Interviewer: The target is a thiol-disulfide isomerase or thioredoxin from Frankiaceae.

Target sequence: MIPAVDRKPAPAMSGRTLTGDAFDLSSIRGRPAVVNFWASWCGPCRAETRALVEMAQTHPEVAFIGVNREADGSSAARAFVRDNAVRYPNIVDERGTVAARWNVPGLPTTFVLDSDGRIAARLFSAVTSESLNAVIAGLT

Starting minibinder: SKEEKFEKVKEKVEEIFKERLGDEWEFMMISALGDIKSARIFFEFMIEHGNPKILTKEEAEEFLKILN

The two are predicted to dock like this:
């Protein structure tokens, strides 16, 4: 957990979701957030999805946002979110520009933002319900 | 050994990614080929979907055969 005094603002993020809706990260201001970079071809991303879905359901006070990058467009990603009941928005980052701006070295990568939109944690491996719960609890 | 085979597959895939993906080659290596299990999943995806700008079905089939 990054101490509050050392936190930096998350980079800008906007785009269209897998369902076609417009999304801008500024829309969740005032809430802590979990921002998850993933792809359907990424094995560890697949392994963590159930934990992310469960934590989103049990923490309605926290905004969950996915950032999806595929190898073949979005059809595999849309099938994946449907099959796994992922209900939170997932921005399409087909060209990888969001991942580059956020300095994502590889997938999966999960950022935890505080309610001021600052990066409180970076998780560079698959998350679990336990690891996410611990980081979310540290925000309060 | 399986470790030696995986390292040889990674070397060949790295050459392909450097040629085809420009600055994105390292991101893809980290994301797709972090370990043998991840590599198998990635190669199976490319067999099903194929993207010659990344890895052809034929290349993915060959690499998966080496790992199995």

Designer: All structures and binding outcomes here are computed predictions, not measurements.

Interviewer: Binder F27, in helix 2, rests against target R69, P105, G106 and L107. Quick check on F27L: gain, loss or wash?

Designer: A large predicted loss, with no reliable bound arrangement. Leucine is still hydrophobic, so the patch probably needs the broad, flat ring, which can lie against proline, backbone and arginine.

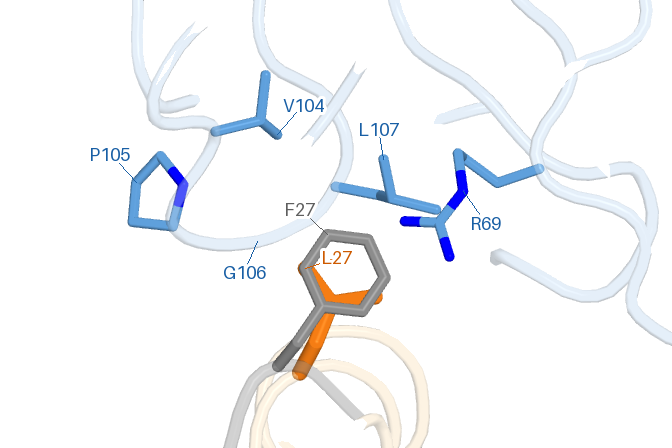
Binder replacement F27L near target R69 and V104 to L107, with the old side chain gray, the new one orange and target residues blue. Each close-up shows one of several predicted models, with close polar atoms joined by dashes; a bond that most other predictions lack is treated as absent in the text.

Interviewer: Binder I30 touches target G106, while S38 in helix 3 grazes target P44. Does I30V with S38K enhance binding?

Designer: No, it sharply reduces predicted binding, and the placement becomes uncertain. Valine shortens one side chain and lysine adds length and charge to the other; either could be responsible.

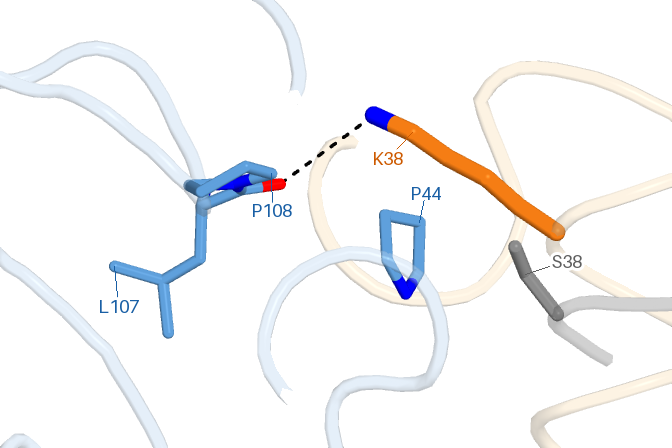
Binder S38K near target P44, L107 and P108.

Interviewer: Binder F42 and F45 both contact target W41, and F45 also reaches D72 and A76. Is changing them and the ring at 27, in F27L, F42W and F45V, bad news?

Designer: Yes, very bad news in the prediction, with no dependable complex. F27L is damaging enough alone, so we learn little about the other two.

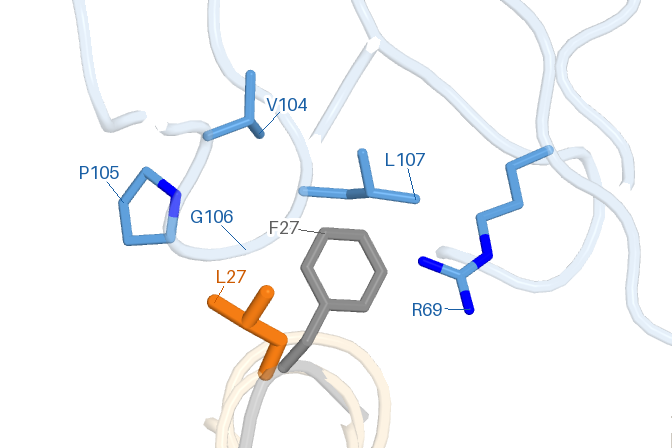
Binder F27L, overlaid on the earlier pose, near target R69 and V104 to L107.

Interviewer: In the binder's loop, N51 hydrogen-bonds to the backbone of target A71, and I54 leans on that residue. What about N51P and I54V, plus F27Y at the patch around target P105?

Designer: A predicted loss, and the binding mode is unclear. Tyrosine keeps the ring but adds a hydroxyl, proline lacks asparagine's bonding amide, and valine has less reach. Their effects can't be separated.

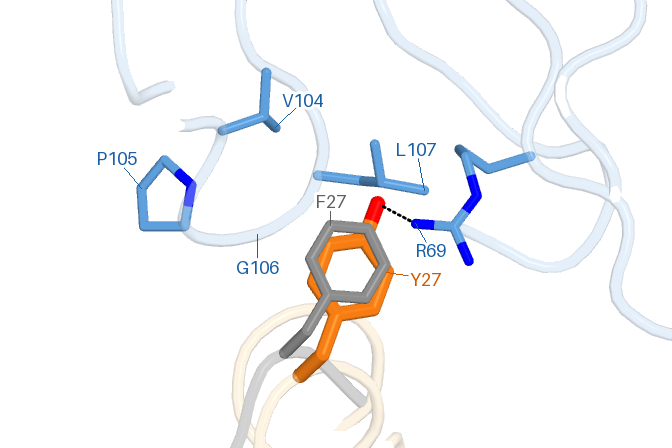
Binder F27Y near target R69 and V104 to L107.

Interviewer: Does combining I30L, beside target G106, with F45Y, against target W41, D72 and A76, improve binding?

Designer: Predicted binding is essentially unaltered, so we keep the starting design. L30 only brushes target P105 and L107. Y45 lies against target W41, A71 and A76 and hydrogen-bonds to E70, but the new bond brings the pair no net advantage.

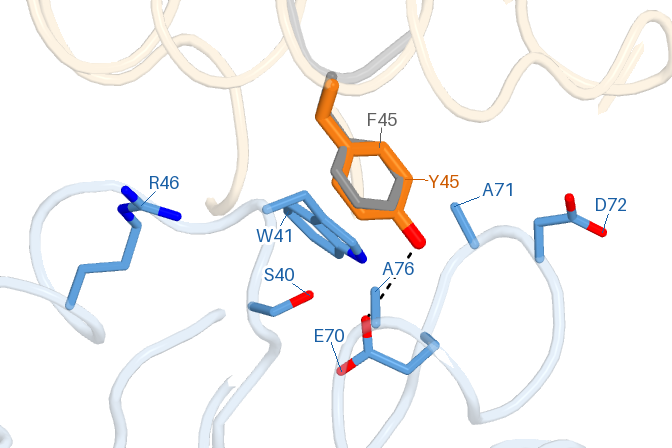
Binder F45Y near target W41, E70, A71, D72 and A76.

Interviewer: Binder S31 contacts target W41 and L107, hydrogen-bonding to the latter's backbone, and A32 also meets W41. Do S31N and A32L, with F27M at the P105 patch, spell trouble?

Designer: Yes, predicted binding falls steeply, leaving no trustworthy pose. The ring is gone, and two larger side chains may crowd the target's tryptophan.

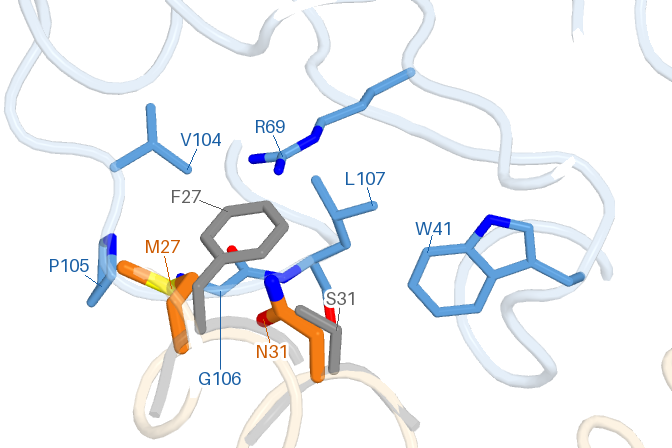
Binder F27M and S31N, overlaid on the earlier pose, near target W41, R69 and V104 to L107.

Interviewer: Binder I41, in helix 3, touches target G43. Is I41Y a gain, a loss or a wash?

Designer: A predicted gain, and this mutant becomes the working design. Y41 spreads over target W41, C42, G43 and R46 and hydrogen-bonds to the backbone of S40. The ring likely covers surface that isoleucine cannot reach, while the hydroxyl fixes its tip.

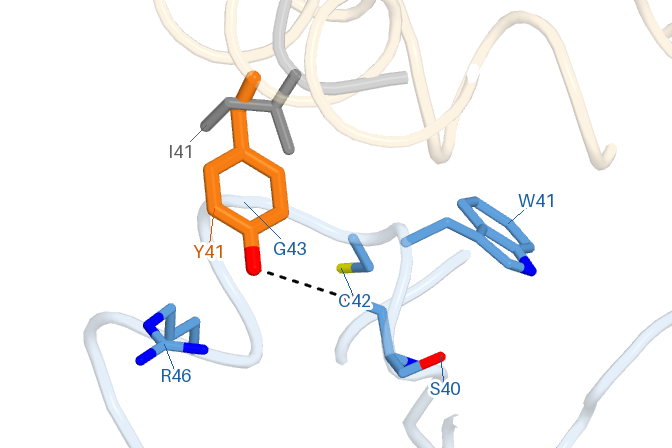
Binder I41Y near target S40, W41, C42, G43 and R46.

Interviewer: Binder F27 and I30 share target G106, and A32 sits against target W41. Do F27S, I30S and A32M strengthen binding?

Designer: No, it is predicted to be much weaker than in the working design, with no convincing fit. The serines strip hydrophobic surface from helix 2, which may be enough whatever methionine does.

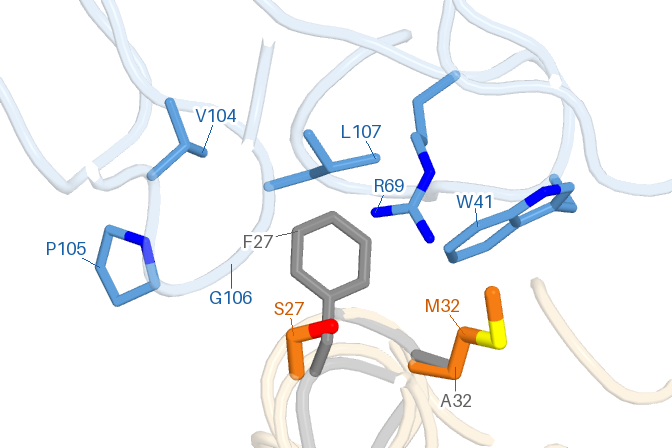
Binder F27S and A32M, overlaid on the earlier pose, near target W41, R69 and V104 to L107.

Interviewer: Binder E24 forms a salt bridge with target R69. Is E24D bad news alongside F27L and S31G, where both old residues touch target L107?

Designer: Yes, the predicted drop is large and the pose unresolved. Aspartate has shorter reach and glycine lacks serine's hydroxyl, but F27L could explain the result by itself.

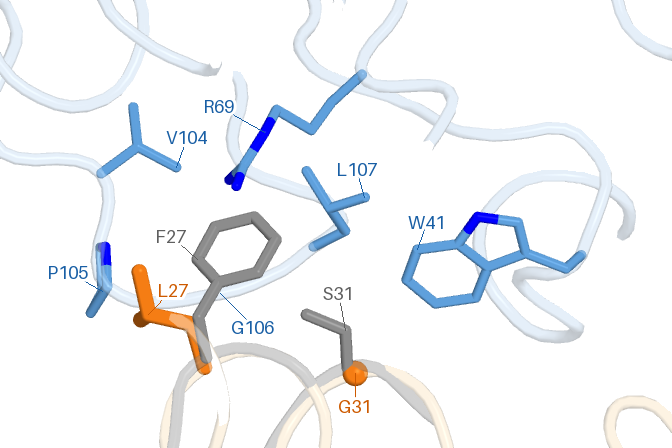
Binder F27L and S31G, overlaid on the earlier pose, near target W41, R69 and V104 to L107.

Interviewer: Binder Y41 lies along target S40 to G43 and R46, and N51 now just skims target D72. Which way do Y41R and N51S go?

Designer: Toward a heavy predicted loss, without a credible complex. Arginine gives up the ring and would bring positive charge near target R46. That is a plausible cause, though N51S may contribute.

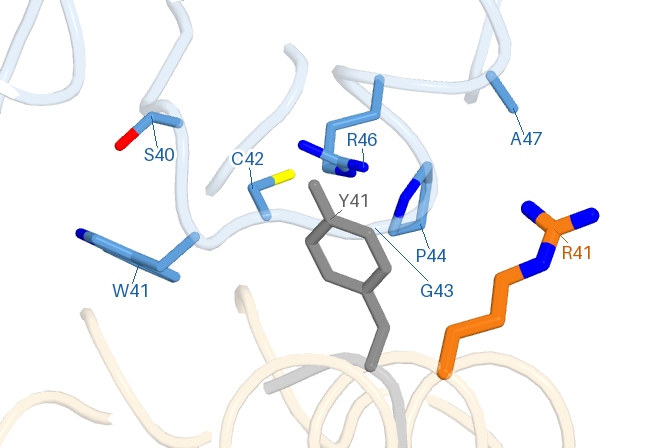
Binder Y41R near target S40 to P44, R46 and A47.

Interviewer: Binder F45 currently contacts target S40, W41 and A76, with N51 at the edge of D72. Do F45S and N51K enhance binding?

Designer: Yes, they enhance predicted binding, and both enter the working design. S45 retains contact with target W41. K51 rests on target D72 and hydrogen-bonds to its backbone and to S75. Binder P52 now meets target W41, and binder K53 lies against target D72, making a backbone hydrogen bond.

Perhaps the smaller residue lets the binder's loop settle closer while lysine suits this acidic stretch, but neither replacement appears alone.

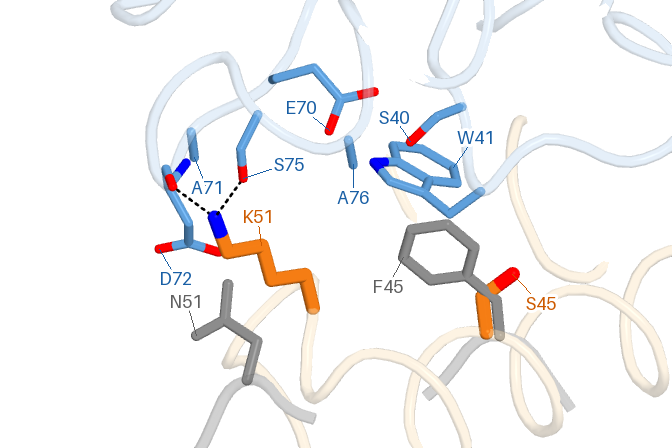
Binder F45S and N51K near target W41, E70, A71, D72, S75 and A76.

Interviewer: Binder S38 now sits against target P44, and Y41 against S40 to G43 and R46. Would S38L with Y41N hurt?

Designer: Yes, badly, according to the prediction, which finds no secure placement. Asparagine can hydrogen-bond but probably cannot match tyrosine's reach or coverage. Leucine might also crowd the target's proline.

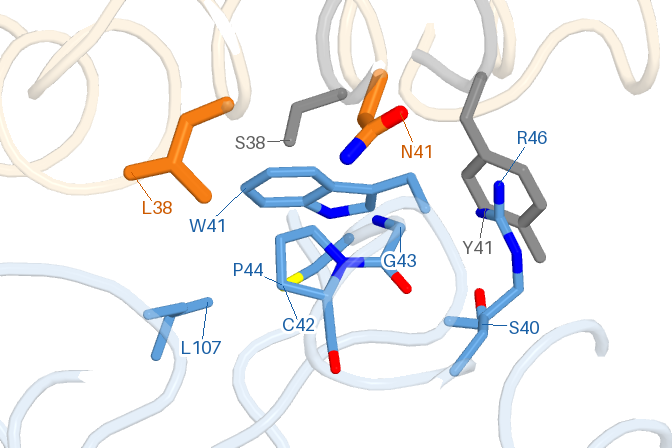
Binder Y41N and S38L near target S40 to P44, R46 and L107.

Interviewer: Binder S45 touches target W41. Quick check on S45L: gain, loss or wash?

Designer: A large predicted loss, with the docking uncertain. Size alone can't explain it, since phenylalanine and tyrosine both fit while position 51 is asparagine. Leucine's branched shape may suit the tryptophan poorly, or the loop carrying K51 may leave less room.

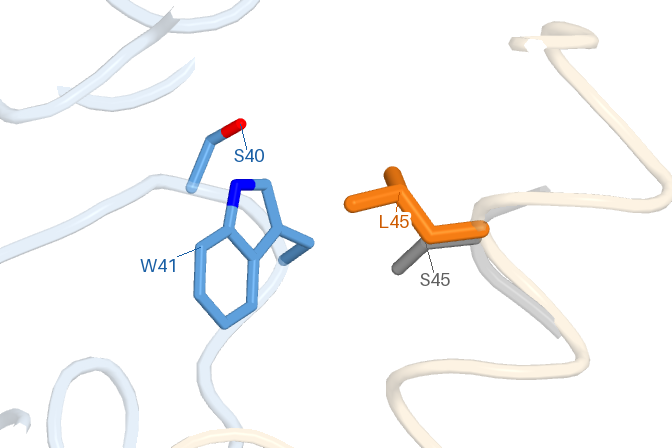
Binder S45L, overlaid on the earlier pose, near target S40 and W41.

Interviewer: Binder E24 pairs with target R69, S38 meets P44, and Y41 bonds to S40. Do E24P, S38D and Y41V help binding?

Designer: No, they greatly reduce predicted binding, and no clear pose emerges. Proline removes the charge and may distort helix 2, aspartate adds charge beside the target's proline, and valine loses both ring and hydroxyl. Any could matter.

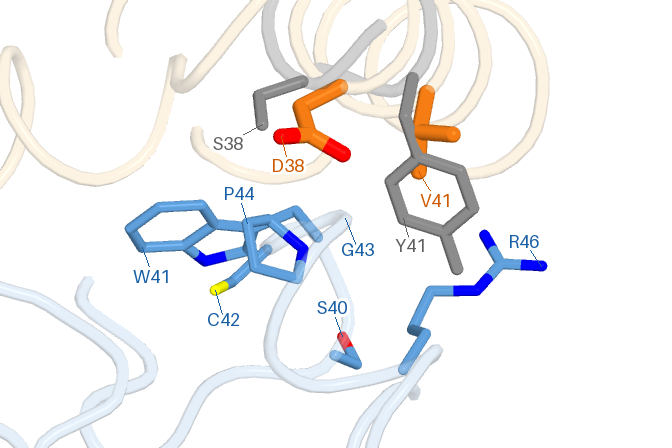
Binder Y41V and S38D near target S40 to P44 and R46.

Interviewer: Binder I30 rests on target G106, while K37 in helix 3 has no consistent target contact. Are I30N and K37E bad news?

Designer: No, they're good news in the prediction, and both join the working design. N30 hydrogen-bonds to the backbone of target P105, while E37 has no lasting contact. Binder F27 gains target V104, M46 gains W41, and H49 gains A76. Binder S38 leaves target P44, P52 leaves W41, and K51 loses its bond to S75.

An amide plausibly suits the exposed backbone here, though the charge reversal at 37 could share the credit.

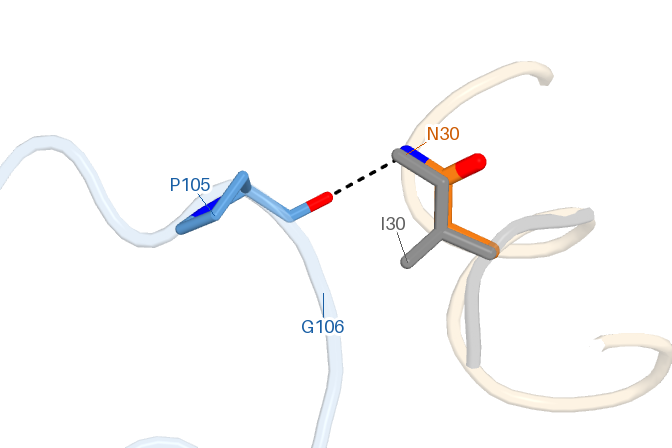
Binder I30N near target P105 and G106.

Interviewer: Binder F17 in helix 1, D35 in a loop and R40 in helix 3 make no steady target contacts. Are F17W, D35S and R40K a gain, a loss or a wash?

Designer: A predicted gain, so all three are kept. None of the new residues consistently touches the target either, so their contacts don't explain it. They might influence the binder's own fold.

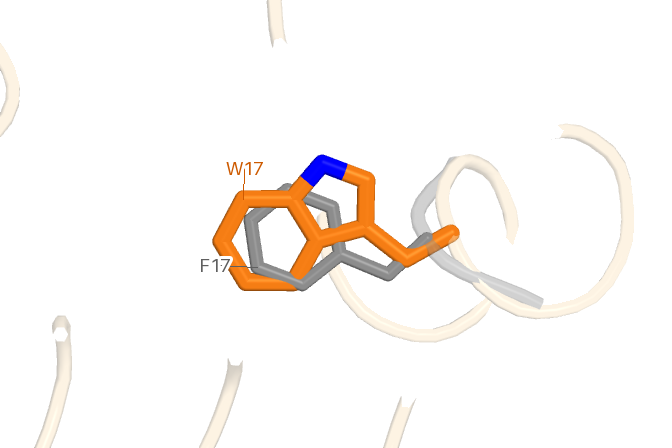
Binder F17W, with no target residue near enough to draw.

Interviewer: Which design comes out best?

Designer: That one, carrying F17W, I30N, D35S, K37E, R40K, I41Y, F45S and N51K. Its predicted binding is far better than the starting design's, and its interface is modelled with confidence.

Final sequence: SKEEKFEKVKEKVEEIWKERLGDEWEFMMNSALGSIESAKYFFESMIEHGKPKILTKEEAEEFLKILN

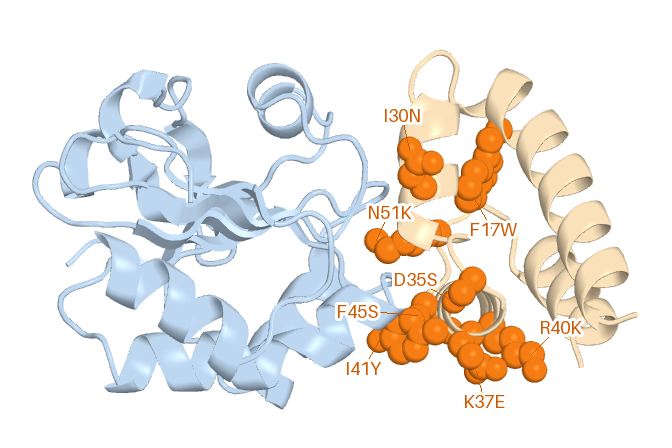
The final complex, with the target pale blue, the binder pale orange and side chains that differ from the start as orange spheres.

Interviewer: So what does this target want from a binder?

Designer: The predictions favor an aromatic side chain at each of two binder positions: phenylalanine at 27, against target R69 and V104 to L107, and tyrosine at 41, along target S40 to G43 and R46. Target W41 is surrounded by binder M28, S31, A32, Y41, F42, S45, M46 and K51, a mix of hydrophobic surface and small side chains.

Polar groups in the best design often find target backbone: N30 at P105, S31 at L107, Y41 at S40, and K51 at A71, D72 and G73. Binder K53 and I54 add contact along that last loop. Opposite charges pair binder E24 with target R69 and binder K51 with target E70.

The clearest replacements to avoid are leucine at 27 and, with K51 present, leucine at 45, each a large predicted loss alone. Every mutant that gives up Y41 or changes E24, S31, A32 or S38 also fares much worse in the predictions, but those replacements always come with others, so the case against each is less certain.